The starting design is a 75-residue minibinder directed at the type II secretion system protein GspG C-terminal domain-containing protein from Bacteria division TA06.

Target sequence: MHTPMARLTMTVLLASFSLGILGCREAKQEREMVEEALDIMISMPEKTRVVADLAAIRREIELYRVHHNGSYPSSLKDLPLNLHYPDEYNYDPRTGKVSSTHYPTL

Starting binder sequence: NIRKKLEKEFEKELKKLVKKYGKKSPKEFLKKGRDLFFDIVVRFVESPEFKSNKDFDEFREELKKKFKKIVKKLQ

The predicted pose of the binder on its target:
Amino acid sequence: MHTPMARLTMTVLLASFSLGILGCREAKQEREMVEEALDIMISMPEKTRVVADLAAIRREIELYRVHHNGSYPSSLKDLPLNLHYPDEYNYDPRTGKVSSTHYPTL
Amino acid sequence: NIRKKLEKEFEKELKKLVKKYGKKSPKEFLKKGRDLFFDIVVRFVESPEFKSNKDFDEFREELKKKFKKIVKKLQ
Repeated sequence: MHTPMARLTMTVLLASFSLGILGCREAKQEREMVEEALDIMISMPEKTRVVADLAAIRREIELYRVHHNGSYPSSLKDLPLNLHYPDEYNYDPRTGKVSSTHYPTL
Repeated sequence: NIRKKLEKEFEKELKKLVKKYGKKSPKEFLKKGRDLFFDIVVRFVESPEFKSNKDFDEFREELKKKFKKIVKKLQ
């Protein structure tokens, strides 16, 4: 009863525990990869946020011109903007042109 | 509308990537999924339906929800 039964019980418990641990590790590893993928997607390439910021700035510049007899704003700070990167952009109030420092061709 | 068309295209293309790479090549799936996400986002921002960064952030959150839902089915 003791030795043969104890070895069989321990073997079954170890096998069951090992199978449970392996199953949990695989599910945990897949879940971690999903979460890592979501984190990568959330962090999204900086470039897409710059594209969105530039589009928002250019739209607000045009709206400003409509309400100010064709005049350009003196500064981007005059515009109701909520930029991802407030310090990224170069603005020329003489031409109304805006560009990104890191992505000048956008 | 363009926003909904882009959301459907993202879901359709992402399901194709899951089928082709999902469990077999997860790093390749992530790379191509990220490239797809970038393409869809840029096309939304260039569309006439984009008006502000609020619209961008809402669209991005919707794509994130679709990505999470599809990837959960991979598990």

Every structure and every effect on binding described here is predicted by computation, not measured.

The binder lays its second and third helices against a largely helical stretch of the target. From helix 2, binder L30, R34, F37, F38, V41 and V45 follow the target surface from A37 to A55, and F50, in the connecting loop, also rests on target A55. Helix 3 runs back the other way. Its N53, F56 and D57 gather around target H84, while its K64, F67, K68 and V71 cover target I42, M41, L38, A37 and V34. Each mutant is compared with the parent sequence, meaning the best design up to that point.

## Mutant F67W

Binder F67, in helix 3, lies against target A37, L38 and M41. Replacing it with tryptophan is predicted to be tolerated, without gain, and the parent sequence stands. W67 meets target M41 and M44 instead. Binder K68 picks up target M41, while binder F37 loses it and binder F50 leaves target A55. The larger ring seems to trade one set of hydrophobic contacts for another.

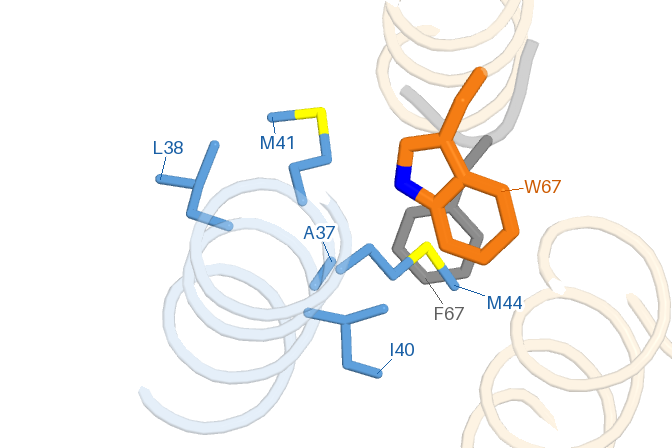
Binder F67W near target A37, L38, I40, M41 and M44, with the old side chain gray, the new one orange and target residues blue. Here and below, any dashes link polar atoms that lie close in one sampled model; a bond that most other predictions lack is treated as absent in the text.

## Mutant R60I

R60 in binder helix 3 sits close to another positive charge, target R49. With isoleucine here, predicted affinity is essentially unchanged, so arginine stays. The mutant cannot be placed reliably on the target, leaving it unclear why removing a likely repulsion brings no benefit.

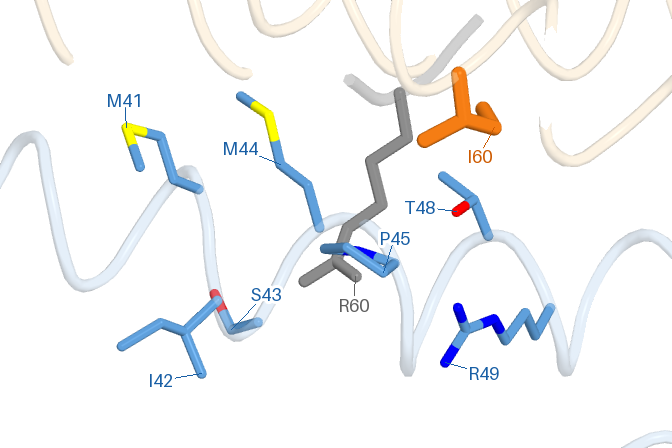
Binder R60I with target residues M41 to P45, T48 and R49.

## Mutant V71L

Near the end of helix 3, binder V71 contacts target V34. The calculation is indifferent to leucine, and the mutation is not kept. The contacts of L71 are uncertain, but an extra carbon at this edge of the interface appears to offer little.

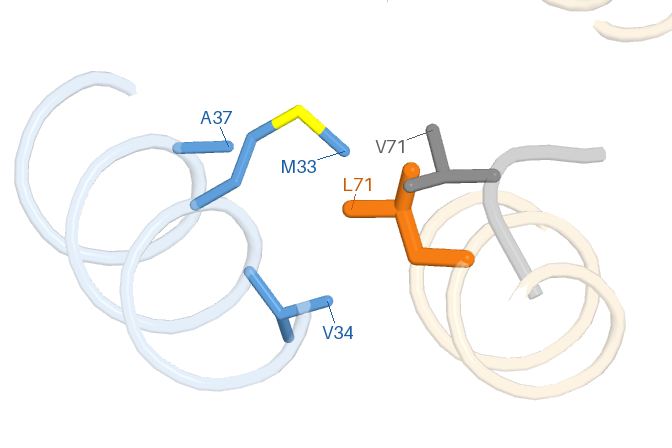
Binder V71L beside target M33, V34 and A37.

## Mutant F56Y

Binder F56, early in helix 3, nestles among target T48, R49, A52 and H84. The tyrosine mutant outperforms the parent sequence in silico and takes its place. Y56 retains all these contacts and adds a hydrogen bond to target T48, while binder F50 extends to target A56. Tyrosine probably suits this partly polar site because it keeps the ring and offers a hydroxyl to the neighboring threonine.

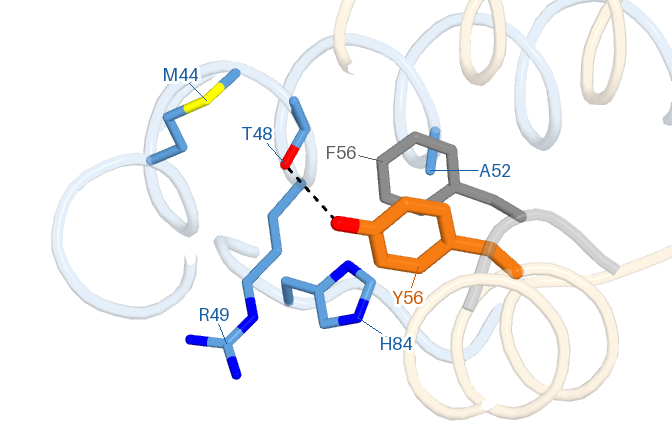
Binder F56Y among target M44, T48, R49, A52 and H84.

## Mutant N53Q

Binder N53, at the start of helix 3, hydrogen-bonds to target D53 and the backbone of target N82, and leans on target H84. Glutamine is strongly disfavored by the calculation and is discarded. No dependable binding geometry emerges. Since the amide group is preserved, the likely difficulty is the added length, which could carry it past its partners.

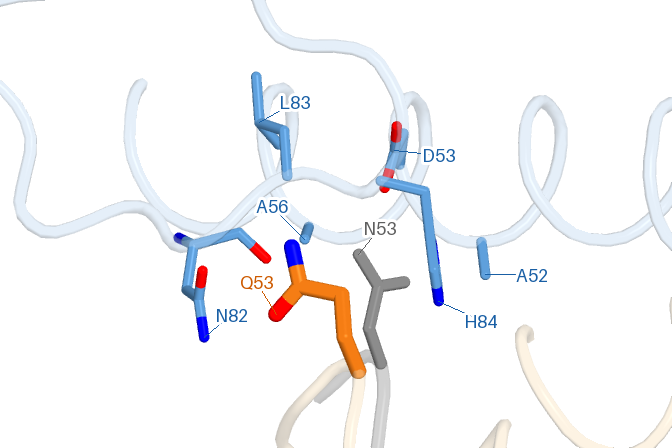
Binder N53Q with target A52, D53, A56, N82, L83 and H84.

## Mutant F50L

From the loop between helices 2 and 3, binder F50 covers target A55 and A56. Predicted affinity falls sharply with leucine, so phenylalanine remains. The mutant's placement is uncertain. Alanines present a shallow surface, and a broad ring may cover it in a way that a smaller, branched side chain cannot.

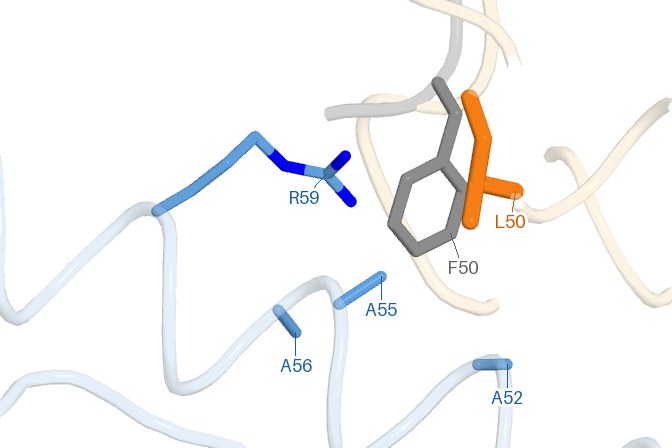
Binder F50L near target A52, A55, A56 and R59.

## Mutant D57Y

D57 in binder helix 3 forms a hydrogen bond with target H84. Tyrosine is predicted to be severely damaging and is not adopted. There is no trustworthy model of its contacts. Loss of the histidine's partner, loss of a negative charge near target R49, or crowding by the ring could each contribute.

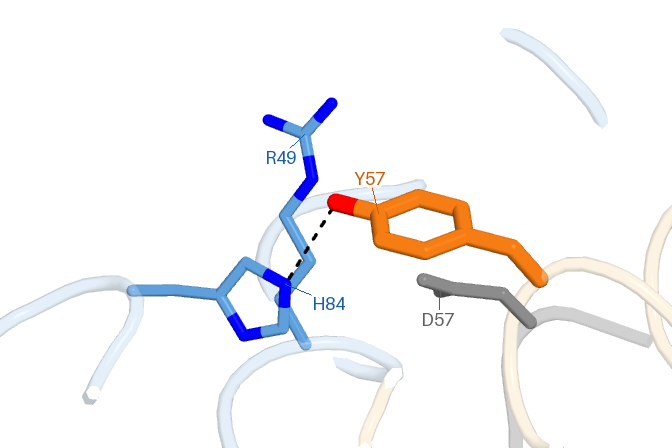
Binder D57Y alongside target R49 and H84.

## Mutant L74F

Binder L74, at the far end of helix 3, touches target M33. The phenylalanine mutant performs about as well in silico as the parent sequence, which is retained. F74 makes no persistent contact with the target, suggesting that the contact with M33 contributes little.

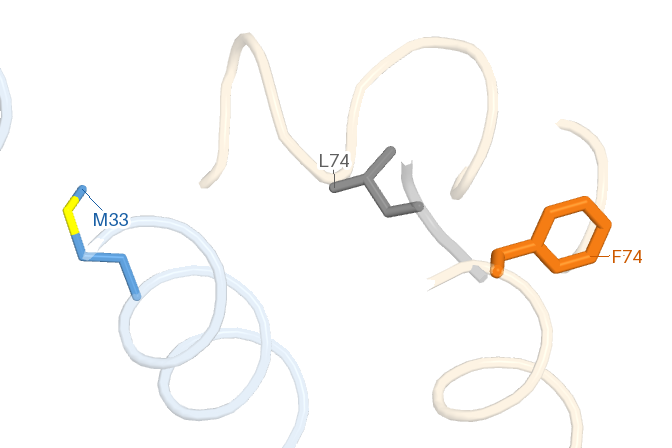
Binder L74F and target M33.

## Mutant Y56V

Binder Y56 hydrogen-bonds to target T48 and fits against T48, R49, A52 and H84. Valine gives a poorer predicted binder, and tyrosine is kept. Although the new contacts cannot be assigned with confidence, valine has neither the ring's reach nor the hydroxyl, so hydrophobicity alone seems insufficient.

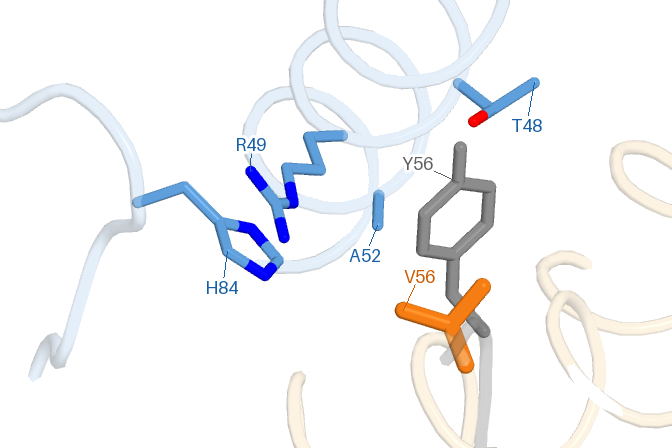
Binder Y56V with target T48, R49, A52 and H84.

## Mutant Y56E

The same binder tyrosine, set between target T48, R49, A52 and H84, is next changed to glutamate. This mutant underperforms by a wide margin in silico and is dropped. Its position on the target is unresolved. Glutamate might in principle pair with target R49, but it gives up the aromatic surface and may place a charge where water is partly excluded. That would explain why it fares worse than valine.

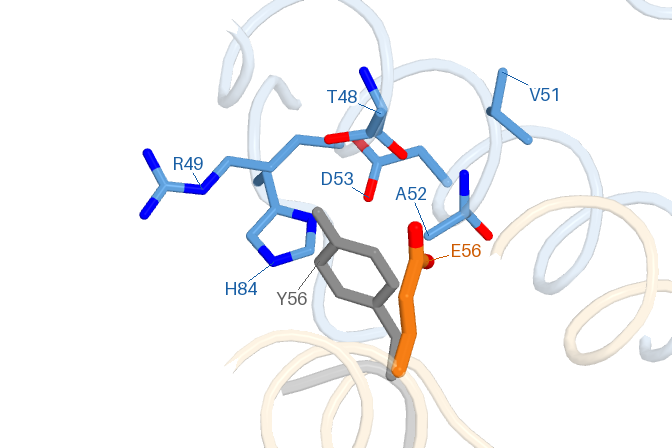
Binder Y56E laid onto the parent sequence's pose, with target T48, R49, V51, A52, D53 and H84.

## Mutant R34G

In the parent sequence, R34 of binder helix 2 lies across target I40 and M44. Glycine leaves predicted affinity about level and is not carried forward. G34 only grazes target M44. Because the entire side chain can go, along with its helix-favoring character, the arginine's contacts appear dispensable in this background.

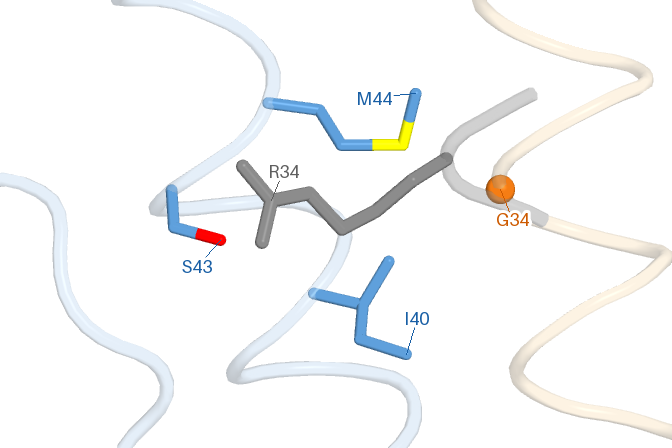
Binder R34G near target I40, S43 and M44.

## Mutant N53E

Binder N53, which bonds to target D53 and the N82 backbone and adjoins target H84, now becomes glutamate. The result is a far poorer predicted binder, and the parent sequence is unchanged. No reliable pose is obtained. Glutamate shares glutamine's length and would also bring a negative charge toward target D53. As the neutral glutamine is also heavily penalized, length is the simpler common explanation.

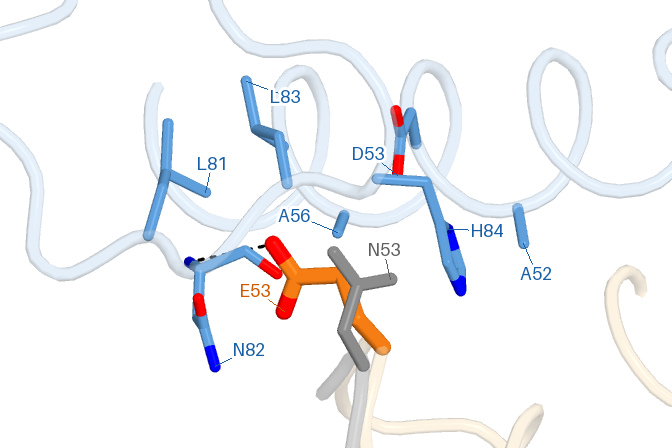
Binder N53E with target A52, D53, A56 and L81 to H84.

## Mutant L63F

Binder L63, midway along helix 3, has no consistent contact with the target. Phenylalanine is strongly favored by the calculation, and this mutant becomes the parent sequence. F63 itself only brushes target I42, too little to explain the gain. Around it, binder F29 and R34 take up target M41, R34 leaves target I40, and binder F37 leaves target M41 and M44. The ring may act indirectly, altering how the binder's helices fit together and present their side chains.

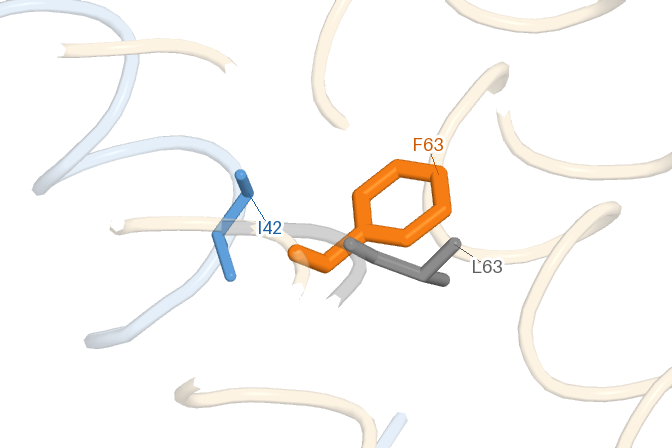
Binder L63F beside target I42.

## Mutant L30K

L30 in binder helix 2 rests on target A37 and I40. Lysine is predicted to be tolerated but no better, so leucine stays. K30 keeps the contact with target I40 and loses A37. The hydrocarbon stem of lysine can probably stand in for part of the leucine while its charged tip remains in solvent.

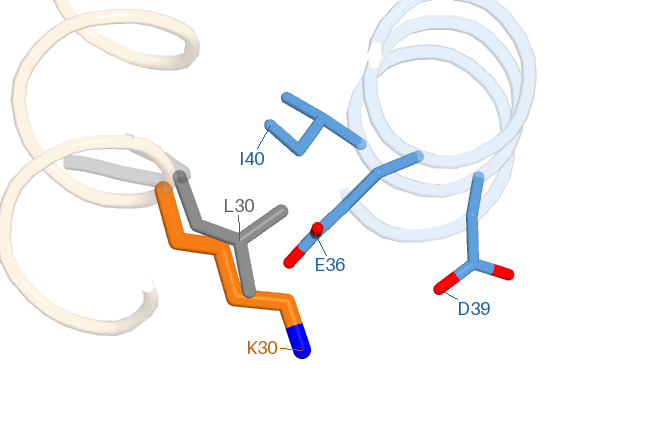
Binder L30K near target E36, D39 and I40, with the old binder laid onto the new pose.

## Mutant F29M

Binder F29, also in helix 2, has been in contact with target M41 since L63F was adopted. Predicted affinity falls when it becomes methionine, and the mutation is set aside. M29 no longer meets target M41 and makes only a glancing contact with target V34. A rigid aromatic face seems to support the target's methionine better than a flexible chain does.

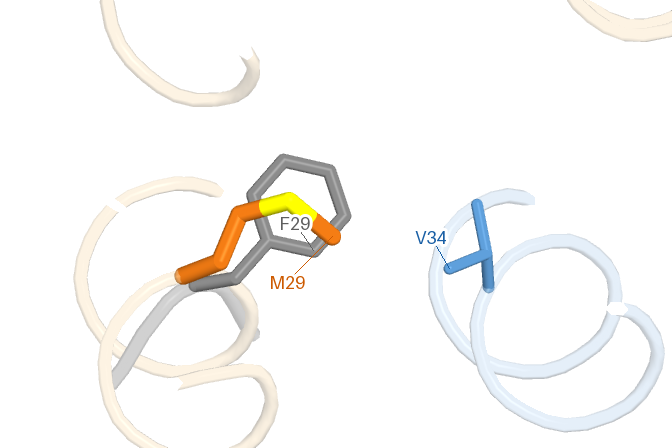
Binder F29M and target V34, with the old binder laid onto the new pose.

## Mutant N53T

Binder N53, still bonded to target D53 and the N82 backbone next to H84, is changed to threonine. The mutation is predicted to be advantageous and joins the parent sequence. T53 keeps the hydrogen bond to the target N82 backbone and sits against target D53 and H84, though it no longer hydrogen-bonds to D53. Binder F50 also gains target A52. Taken with the glutamine and glutamate results, this suggests that the site prefers a short polar side chain able to reach the backbone, and that the bond to target D53 is expendable.

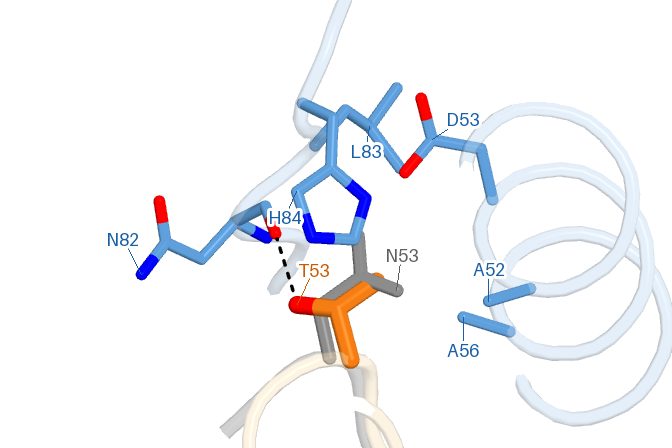
Binder N53T with target A52, D53, A56, N82, L83 and H84.

## The resulting design and the target's preferences

The best design carries F56Y, L63F and N53T. It is a far better predicted binder than the starting design, and its interface is modelled with confidence.

Final binder sequence: NIRKKLEKEFEKELKKLVKKYGKKSPKEFLKKGRDLFFDIVVRFVESPEFKSTKDYDEFREEFKKKFKKIVKKLQ

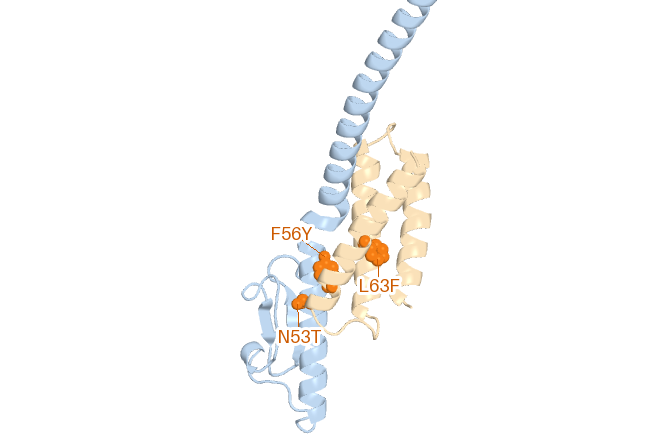
The whole final complex, with the target pale blue, the binder pale orange and the side chains that differ from the start as orange spheres.

The predictions are most demanding where the binder's loop and the start of helix 3 meet the target. They favor an aromatic ring at binder position 50, over target A52, A55 and A56, and a short polar residue at 53, preferably threonine, bonded to the target N82 backbone. At binder 56 they favor an aromatic residue, best of all tyrosine with its bond to target T48, and at 57 they support keeping the aspartate that partners target H84.

Along the target's hydrophobic stretch, the predictions favor phenylalanine at binder 29, against target M41, and at binder 63, where the benefit appears indirect. Binder F37, F38, V41 and V45 continue the nonpolar surface toward target A55, and binder K68 forms a salt bridge with target E35, although none of these is tested by mutation. Binder positions 30, 34, 60, 67, 71 and 74 each accept the one substitution tried, without predicted gain.

The changes the calculations advise against are the longer glutamine or glutamate at binder 53, a small or acidic residue at 56, tyrosine at 57, and nonaromatic replacements such as leucine at 50 or methionine at 29.